# Reviewing a minibinder against Desulfonauticus ferrous iron transport protein A

The target was ferrous iron transport protein A from Desulfonauticus, and the binder was a 74-residue miniprotein.

Target sequence: MMSPKPLSKFPPGTKVKIVSFCGGCRLRGRMCALGIFPGVEIEVSRSCPLQIKVKDSTLLLGKGAGEKILGIPIEE

Starting binder: NENDYFFVVARVKRGDDEAYVLLIFLDDEGDEVIYKLVGSKDRMAEVLKEIIEKMDEEAAEELEEMLKVLLEEQ

Computed backbone of the complex, before any changes:
Amino acid sequence: MMSPKPLSKFPPGTKVKIVSFCGGCRLRGRMCALGIFPGVEIEVSRSCPLQIKVKDSTLLLGKGAGEKILGIPIEE
Amino acid sequence: NENDYFFVVARVKRGDDEAYVLLIFLDDEGDEVIYKLVGSKDRMAEVLKEIIEKMDEEAAEELEEMLKVLLEEQ
């Protein structure tokens, strides 16, 4: 069983399924508006600063945000 | 440390349109947001430089790194 871990822990090229947010409800709502919510699949494209791809969007995440978003790797 | 800022810079594509969004939360609960939608890449860079001037050194350094990456994109 894979335990969810912060997005900052995944190497570039990793596909990740978002499991949870460890922030307040306002943060969760705003991230949801950007397409980041539990169940969504993303790709980590850069680790410093953290960069992810969600569908056609690209997000640069600060260290705090990267530590609050938890996911599990997707294997194909 | 009181520098637990949550920074998100997003490039959002909708068909042929592209927009840049900046979110900055000034606490770890996400109670305060400075910006939501900014528009162009150049406008985002201007906004980031302005915000960097108003932040403490630790937050400013993080935003400067994000700005550098933003400006390197083609």

The site combined an exposed strand edge, target T58 to L60 and the following G62, with a helical surface bearing target R26, L27, R30, M31 and L34. The binder's first strand paired with that edge, its sheet covered the helical surface, and its second helix lay over target P49 and L60.

Nothing was measured in a lab: all structures and outcomes were computer predictions. Each variant was compared with the template, the best design up to that point.

## 1. L23K

When L23K was introduced into the starting design, predicted binding weakened. Binder L23, on the second strand, had only grazed target R30 and L34, and the variant gave no reliable pose. A positive charge beside an arginine and a leucine was plausibly a poor fit.

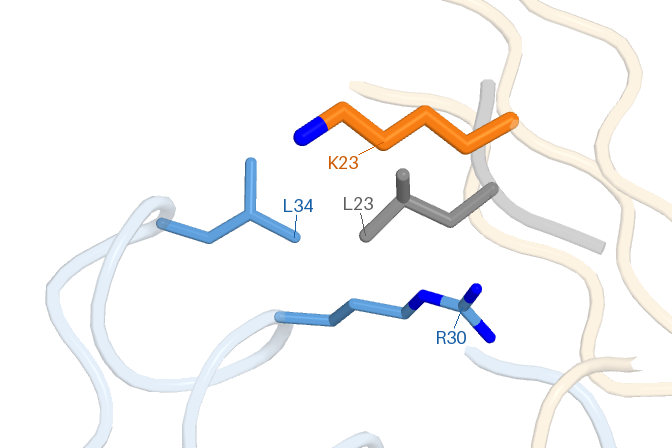
L23K beside target R30 and L34, with the old side chain gray, the new one orange and target residues blue. Each close-up shows one of several predicted models, with close polar atoms joined by dashes; a bond that most other predictions lack is treated as absent in the text.

## 2. V12H + K13H + V33E

Per the model, V12H + K13H + V33E probably impaired recognition of the target. Binder V12 and K13 had lightly touched target S57, K13 also reaching D56, while binder V33 had packed on target R30. No dependable pose emerged. Removing a positive charge near an aspartate may have contributed, but the changes could not be separated.

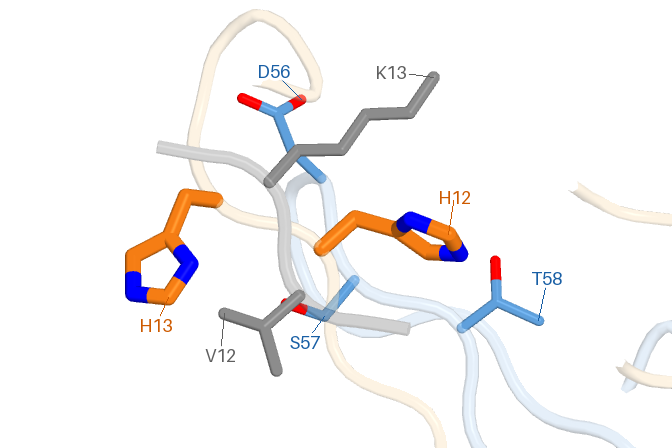
V12H and K13H near target D56, S57 and T58, with the variant laid onto the earlier pose.

## 3. F6D + R11T + M66F

For predicted binding, F6D + R11T + M66F was very harmful. Binder F6 had packed against target L27, G64, A65 and K68, binder R11 had hydrogen-bonded to target T58, and binder M66 had covered target P49, L60 and L61. The variant could not be placed confidently. A carboxylate in the phenylalanine's largely nonpolar seat was the likeliest culprit, though it was not tested alone.

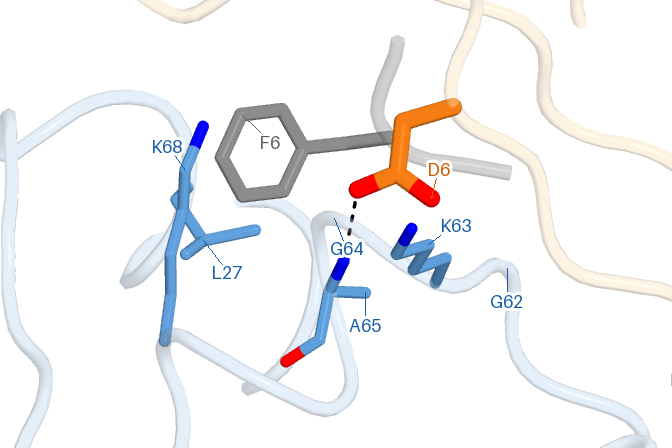
F6D among target L27, G64, A65 and K68.

## 4. V8M + K36V + E73V

With V8M + K36V + E73V, recognition was expected to deteriorate. Binder V8 had nestled against target M31, L59 and L61, and binder E73 had brushed target Q51. Replacing binder K36 removed a like charge near target R30, yet no trustworthy pose resulted. The longer methionine may have crowded a space suited to valine.

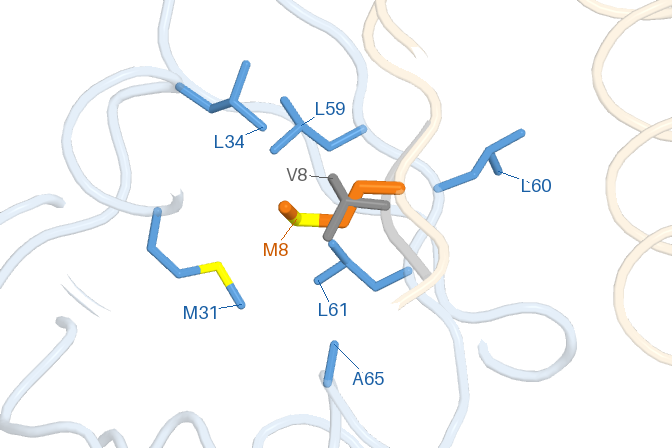
V8M facing target M31, L59 and L61.

## 5. L70A

Modelling L70A suggested poorer binding. At this position in the binder's second helix, both leucine and alanine only skimmed target L60. Packing on target G62 passed from binder E62 to M66. These small shifts explained little; the leucine may have helped support the helix.

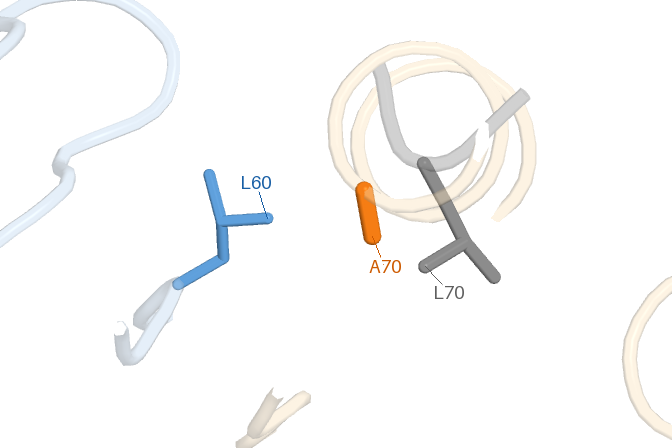
L70A next to target L60.

## 6. L26R

With L26R, predicted binding went up. Binder L26, in a loop, had made no steady contact, and the arginine merely grazed target R26. However, neighbouring binder D27 gained a hydrogen bond to the backbone of target G24, so the benefit may have come from repositioning the loop. This variant became the template.

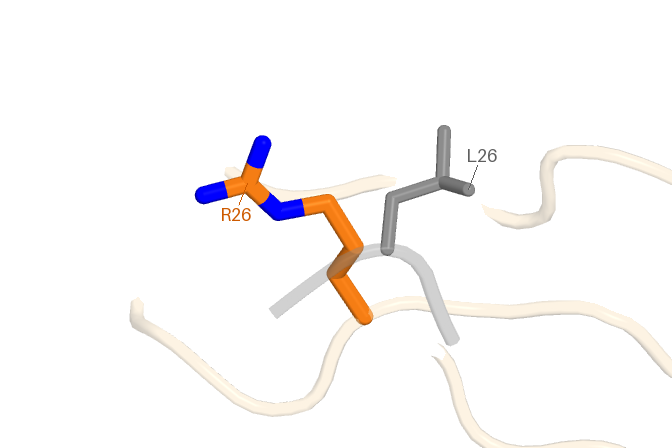
L26R, with no target residue close enough to be drawn.

## 7. K13R + D27E + L70F

When K13R + D27E + L70F was introduced, predicted binding improved greatly. Binder R13 kept the lysine's packing on target D56 and added a hydrogen bond involving the backbone at target S57. Like the aspartate, binder E27 bonded to the backbone of target G24, R26 and L27, but its packing moved from L27 to R26. Binder R26 gained a backbone hydrogen bond with target R26, while binder F70 still only skimmed target L60.

A carboxylate suits the free amide groups at the start of a helix, and glutamate may have reached them more comfortably. No change could be credited alone, and all three were carried forward.

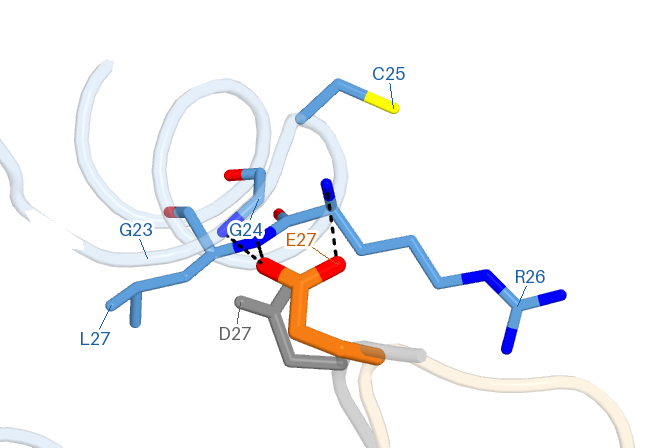
D27E beside target G24, C25, R26 and L27.

## 8. R11S + F25M + V69A

Per the model, R11S + F25M + V69A probably impaired recognition severely. Binder S11 preserved the backbone pairing with target T58, and binder A69 still met target R46, P49 and L60. Binder M25 retained target L27 and R30 but lost the phenylalanine's contact with target R26. Hydrogen bonds from binder R13, R26 and E27 also disappeared, suggesting that the trimmed side chains loosened the wider interface.

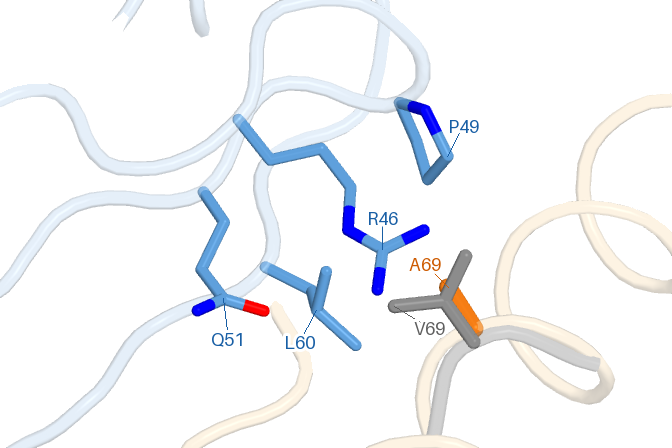
V69A against target R46, P49 and L60.

## 9. E27F + E62Q + E72R

For predicted binding, E27F + E62Q + E72R was very harmful. Binder F27 packed on target G23 and K68 but gave up the glutamate's hydrogen bonds to the target backbone. Binder Q62 kept the bond to the backbone of target K63, and binder R72 lost a faint contact with target R46. The missing bonds at binder position 27 offered the most direct explanation.

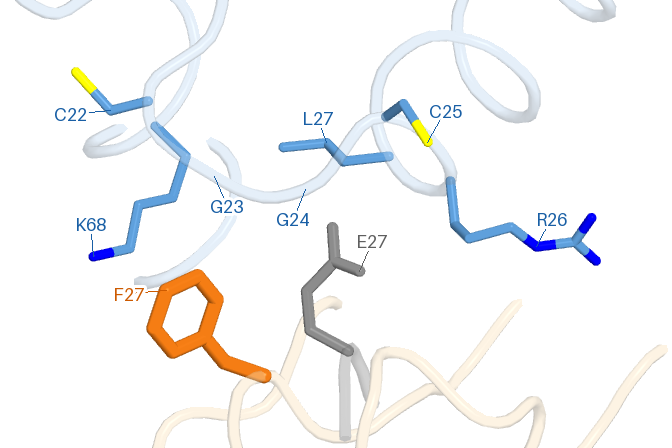
E27F near target G23, G24, R26, L27 and K68.

## 10. V12E + R26W + M66K

With V12E + R26W + M66K, recognition was expected to deteriorate sharply. Binder V12 had lain close to target L34 and S57, binder R26 had made a backbone hydrogen bond with target R26, and binder M66 had packed across target P49, L60, L61 and G62. No reliable pose remained. Lysine on that nonpolar patch was a plausible cause, though either other change could have contributed.

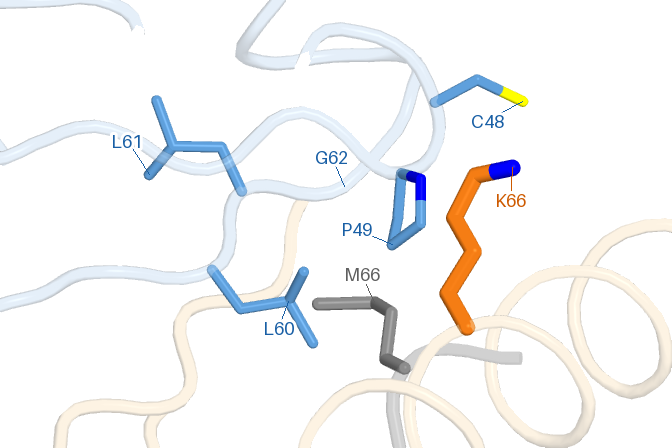
M66K over target P49, L60, L61 and G62.

## 11. A10L + R13H + V69Y

Modelling A10L + R13H + V69Y suggested much poorer binding. Binder A10 had sat against target L59, binder R13 had engaged target D56 and S57, and binder V69 had fitted among target R46, P49 and L60. The model found no convincing arrangement. Enlarging two small packing residues may have held the proteins apart, and histidine lacked arginine's reach and dependable charge.

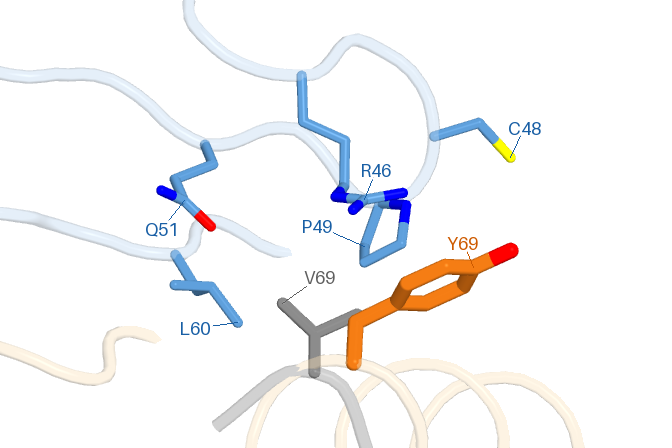
V69Y among target R46, P49, Q51 and L60.

## 12. V12R

With V12R, predicted binding fell steeply. Where valine had grazed target L34 and S57, the arginine packed on L34 and hydrogen-bonded to the backbone of target A33 and L34. Next door, binder R13 traded its packing on target D56 and its bond to S57 for backbone pairing with D56, and binder R26 lost its hydrogen bond. The new contacts apparently did not repay the disturbance around them.

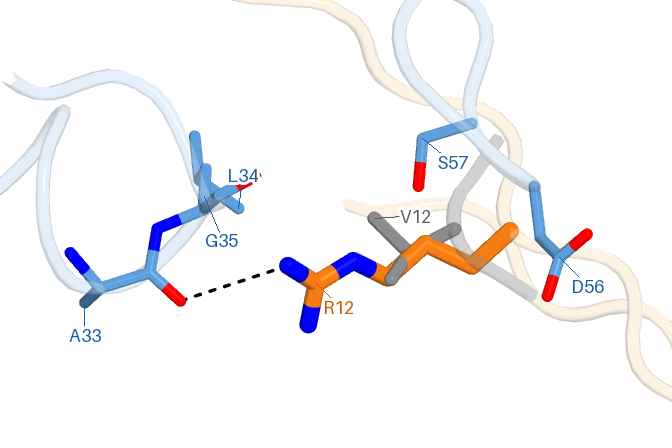
V12R near target A33, L34, D56 and S57.

## 13. F7I + F25V + D28E

When F7I + F25V + D28E was introduced, predicted binding weakened greatly. Binder I7 maintained the backbone bond with target G62. Binder V25 reached only target L27, abandoning target R26 and R30, and binder E28 lost the aspartate's slight touch on target R26. Binder E27 also let go of target G24. The shrinkage at position 25 was the most visible defect.

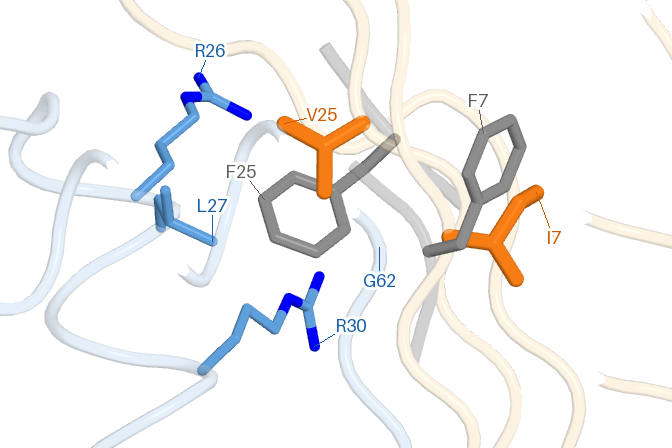
F7I and F25V with target G62, R26, L27 and R30.

## 14. N3Y

Per the model, N3Y probably impaired recognition. Neither residue at this position near the binder's N-terminus made steady contact with the target. Binder R26 lost its backbone hydrogen bond with target R26, but the contacts gave no clear reason for that distant effect.

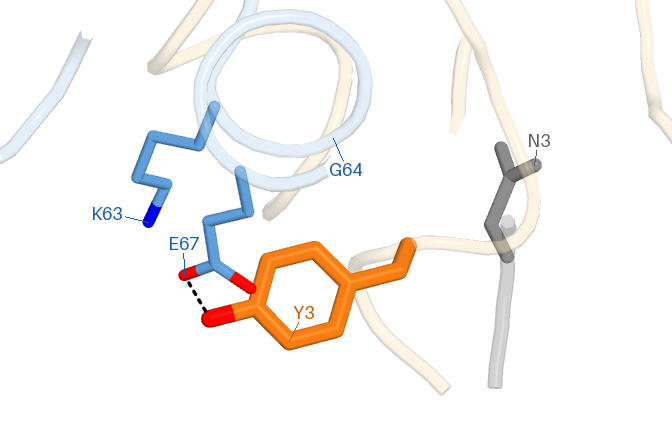
N3Y near target K63, G64 and E67, with the old binder laid onto the new pose.

## 15. R26K + E27F + D28E

For predicted binding, R26K + E27F + D28E was very harmful. Binder K26 and E28 made no steady contacts, and binder F25 slipped off target R26. Binder F27 rested on target G23 and L27 without the glutamate's hydrogen bonds. As in variant 9, aromatic packing seemed a poor substitute for a carboxylate here, although E27F was again not isolated.

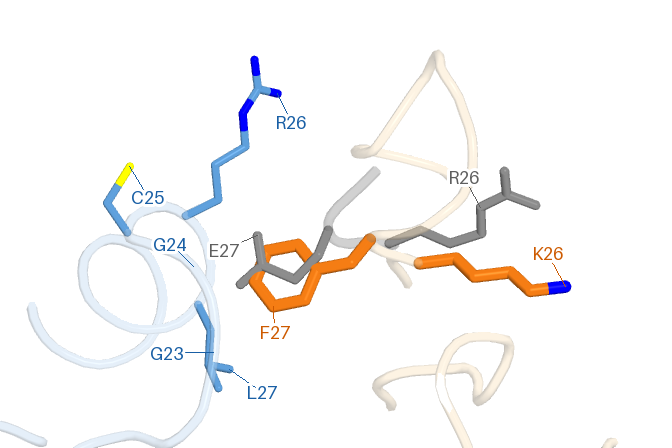
E27F and R26K beside target G23, G24, R26 and L27.

## 16. F25V

With F25V alone, recognition was expected to deteriorate. The valine again touched only target L27, whereas the ring had also spanned target R26 and R30. Binder L23 lost its packing on target R30, and binder E27 its bond to target G24. The ring therefore appeared to steady this whole region, though the decline was smaller than in variant 13.

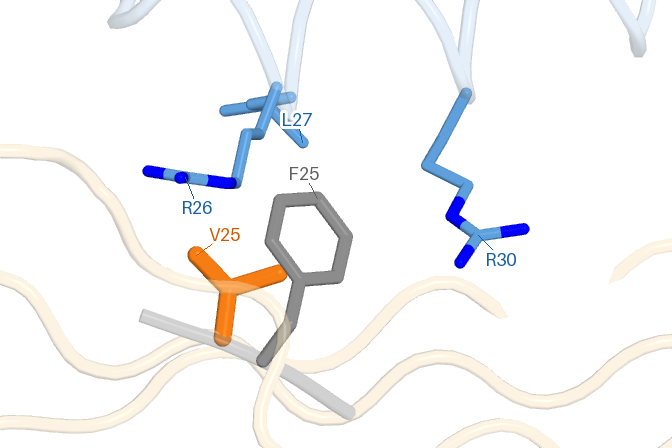
F25V facing target R26, L27 and R30.

## 17. F7I + I34F + G39S

Modelling F7I + I34F + G39S suggested better binding. Binder I7 kept the backbone bond with target G62, binder F34 gave up the isoleucine's contact with target R30, and binder position 39 stayed clear of the target. Binder F6 left target G64 but gained target M31 and I69, and binder V8 also gained M31. Deeper nonpolar packing may have outweighed the losses, which included binder R26's hydrogen bond. The three changes entered the template together, their separate shares unknown.

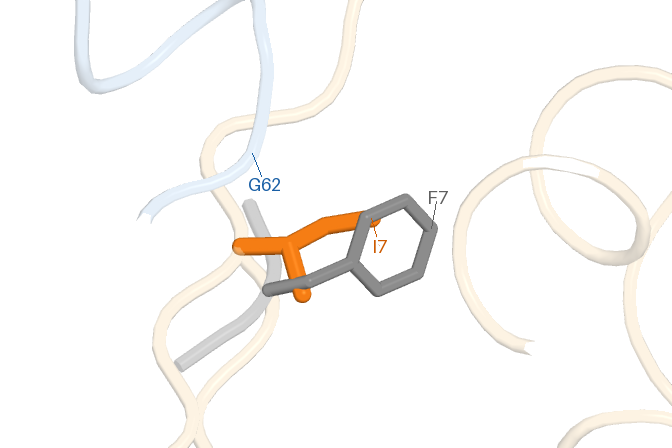
F7I beside target G62.

## 18. L23V + F25N + E62Y

With L23V + F25N + E62Y, predicted binding dropped sharply. Binder Y62 made broader contact than the glutamate, packing on target P49, G62 and K63 and bonding to the backbone of target L50 and L61. However, binder V23 only brushed target R30 and M31, where leucine had packed, and binder N25 retained just target L27. Binder E32 lost its salt bridge to target R30. Thinner coverage of the target helix probably outweighed anything tyrosine offered.

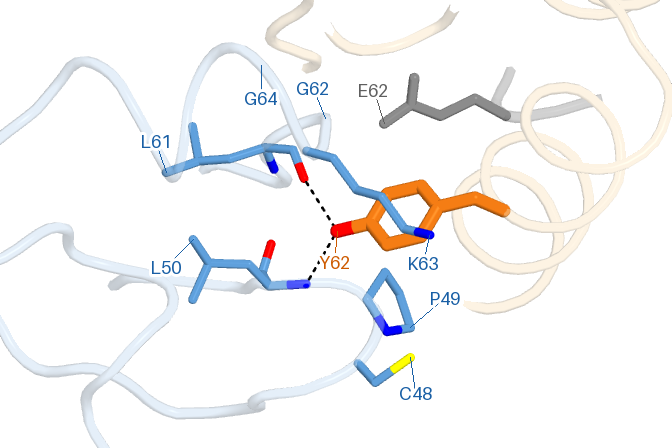
E62Y among target P49, L50, L61, G62 and K63.

## 19. D28S

When D28S was introduced, predicted binding was left essentially unchanged. Neither side chain at this binder loop position made steady target contact. Binder R14 lost a hydrogen bond to the backbone of target A33 at no evident cost. The template was retained.

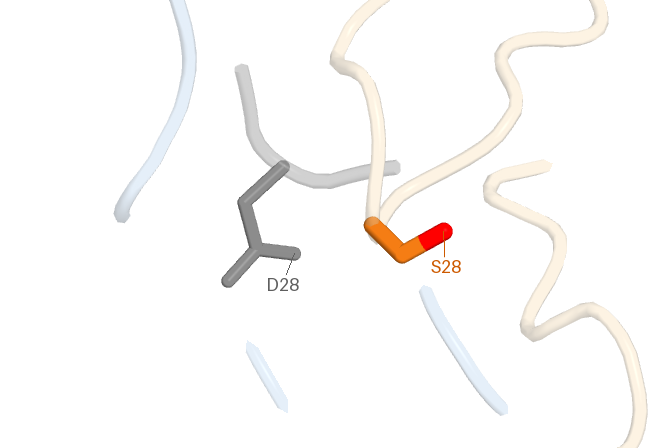
D28S, with the old binder laid onto the new pose and no target residue close enough to be drawn.

## What this target wants from a binder

The best design was variant 17, carrying F7I + K13R + L26R + D27E + I34F + G39S + L70F. Its interface was modelled confidently, and its predicted binding was far better than that of the start.

Final binder: NENDYFIVVARVRRGDDEAYVLLIFREDEGDEVFYKLVSSKDRMAEVLKEIIEKMDEEAAEELEEMLKVFLEEQ

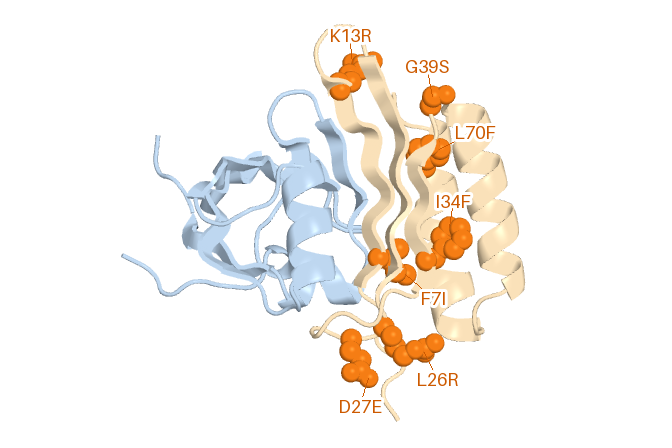
The whole final complex, with the target pale blue, the binder pale orange and side chains that differ from the start as orange spheres.

The predictions favored a binder strand whose positions 7, 9 and 11 paired through the backbone with target G62, L60 and T58. Nonpolar side chains packed alongside: an aromatic F6 against target L27, M31, A65, K68 and I69, and compact V8 and A10 against target L59 and its neighbours. Binder M66 and V69 covered the patch around target L60.

Over the target helix, the favored side chains were leucine at binder position 23 and an aromatic ring at 25, with binder E32 forming salt bridges to target R26 and R30. At the margins, the model preferred arginine to leucine at binder position 26, and the best designs had arginine at 13, near target D56. A carboxylate at binder position 27 accompanied the gains, although its backbone bonds were not among the final model's steady contacts.

Single changes argued against lysine at binder position 23, arginine at 12, tyrosine at 3, and shrinking F25 or the large residue at 70. Combined changes cautioned, less conclusively, against charges at binder positions 6 and 66, extra bulk at 8, 10 and 69, and phenylalanine at 27. Throughout, new contacts tended not to help predicted binding when they came at the cost of packing on the target helix or of nearby hydrogen bonds.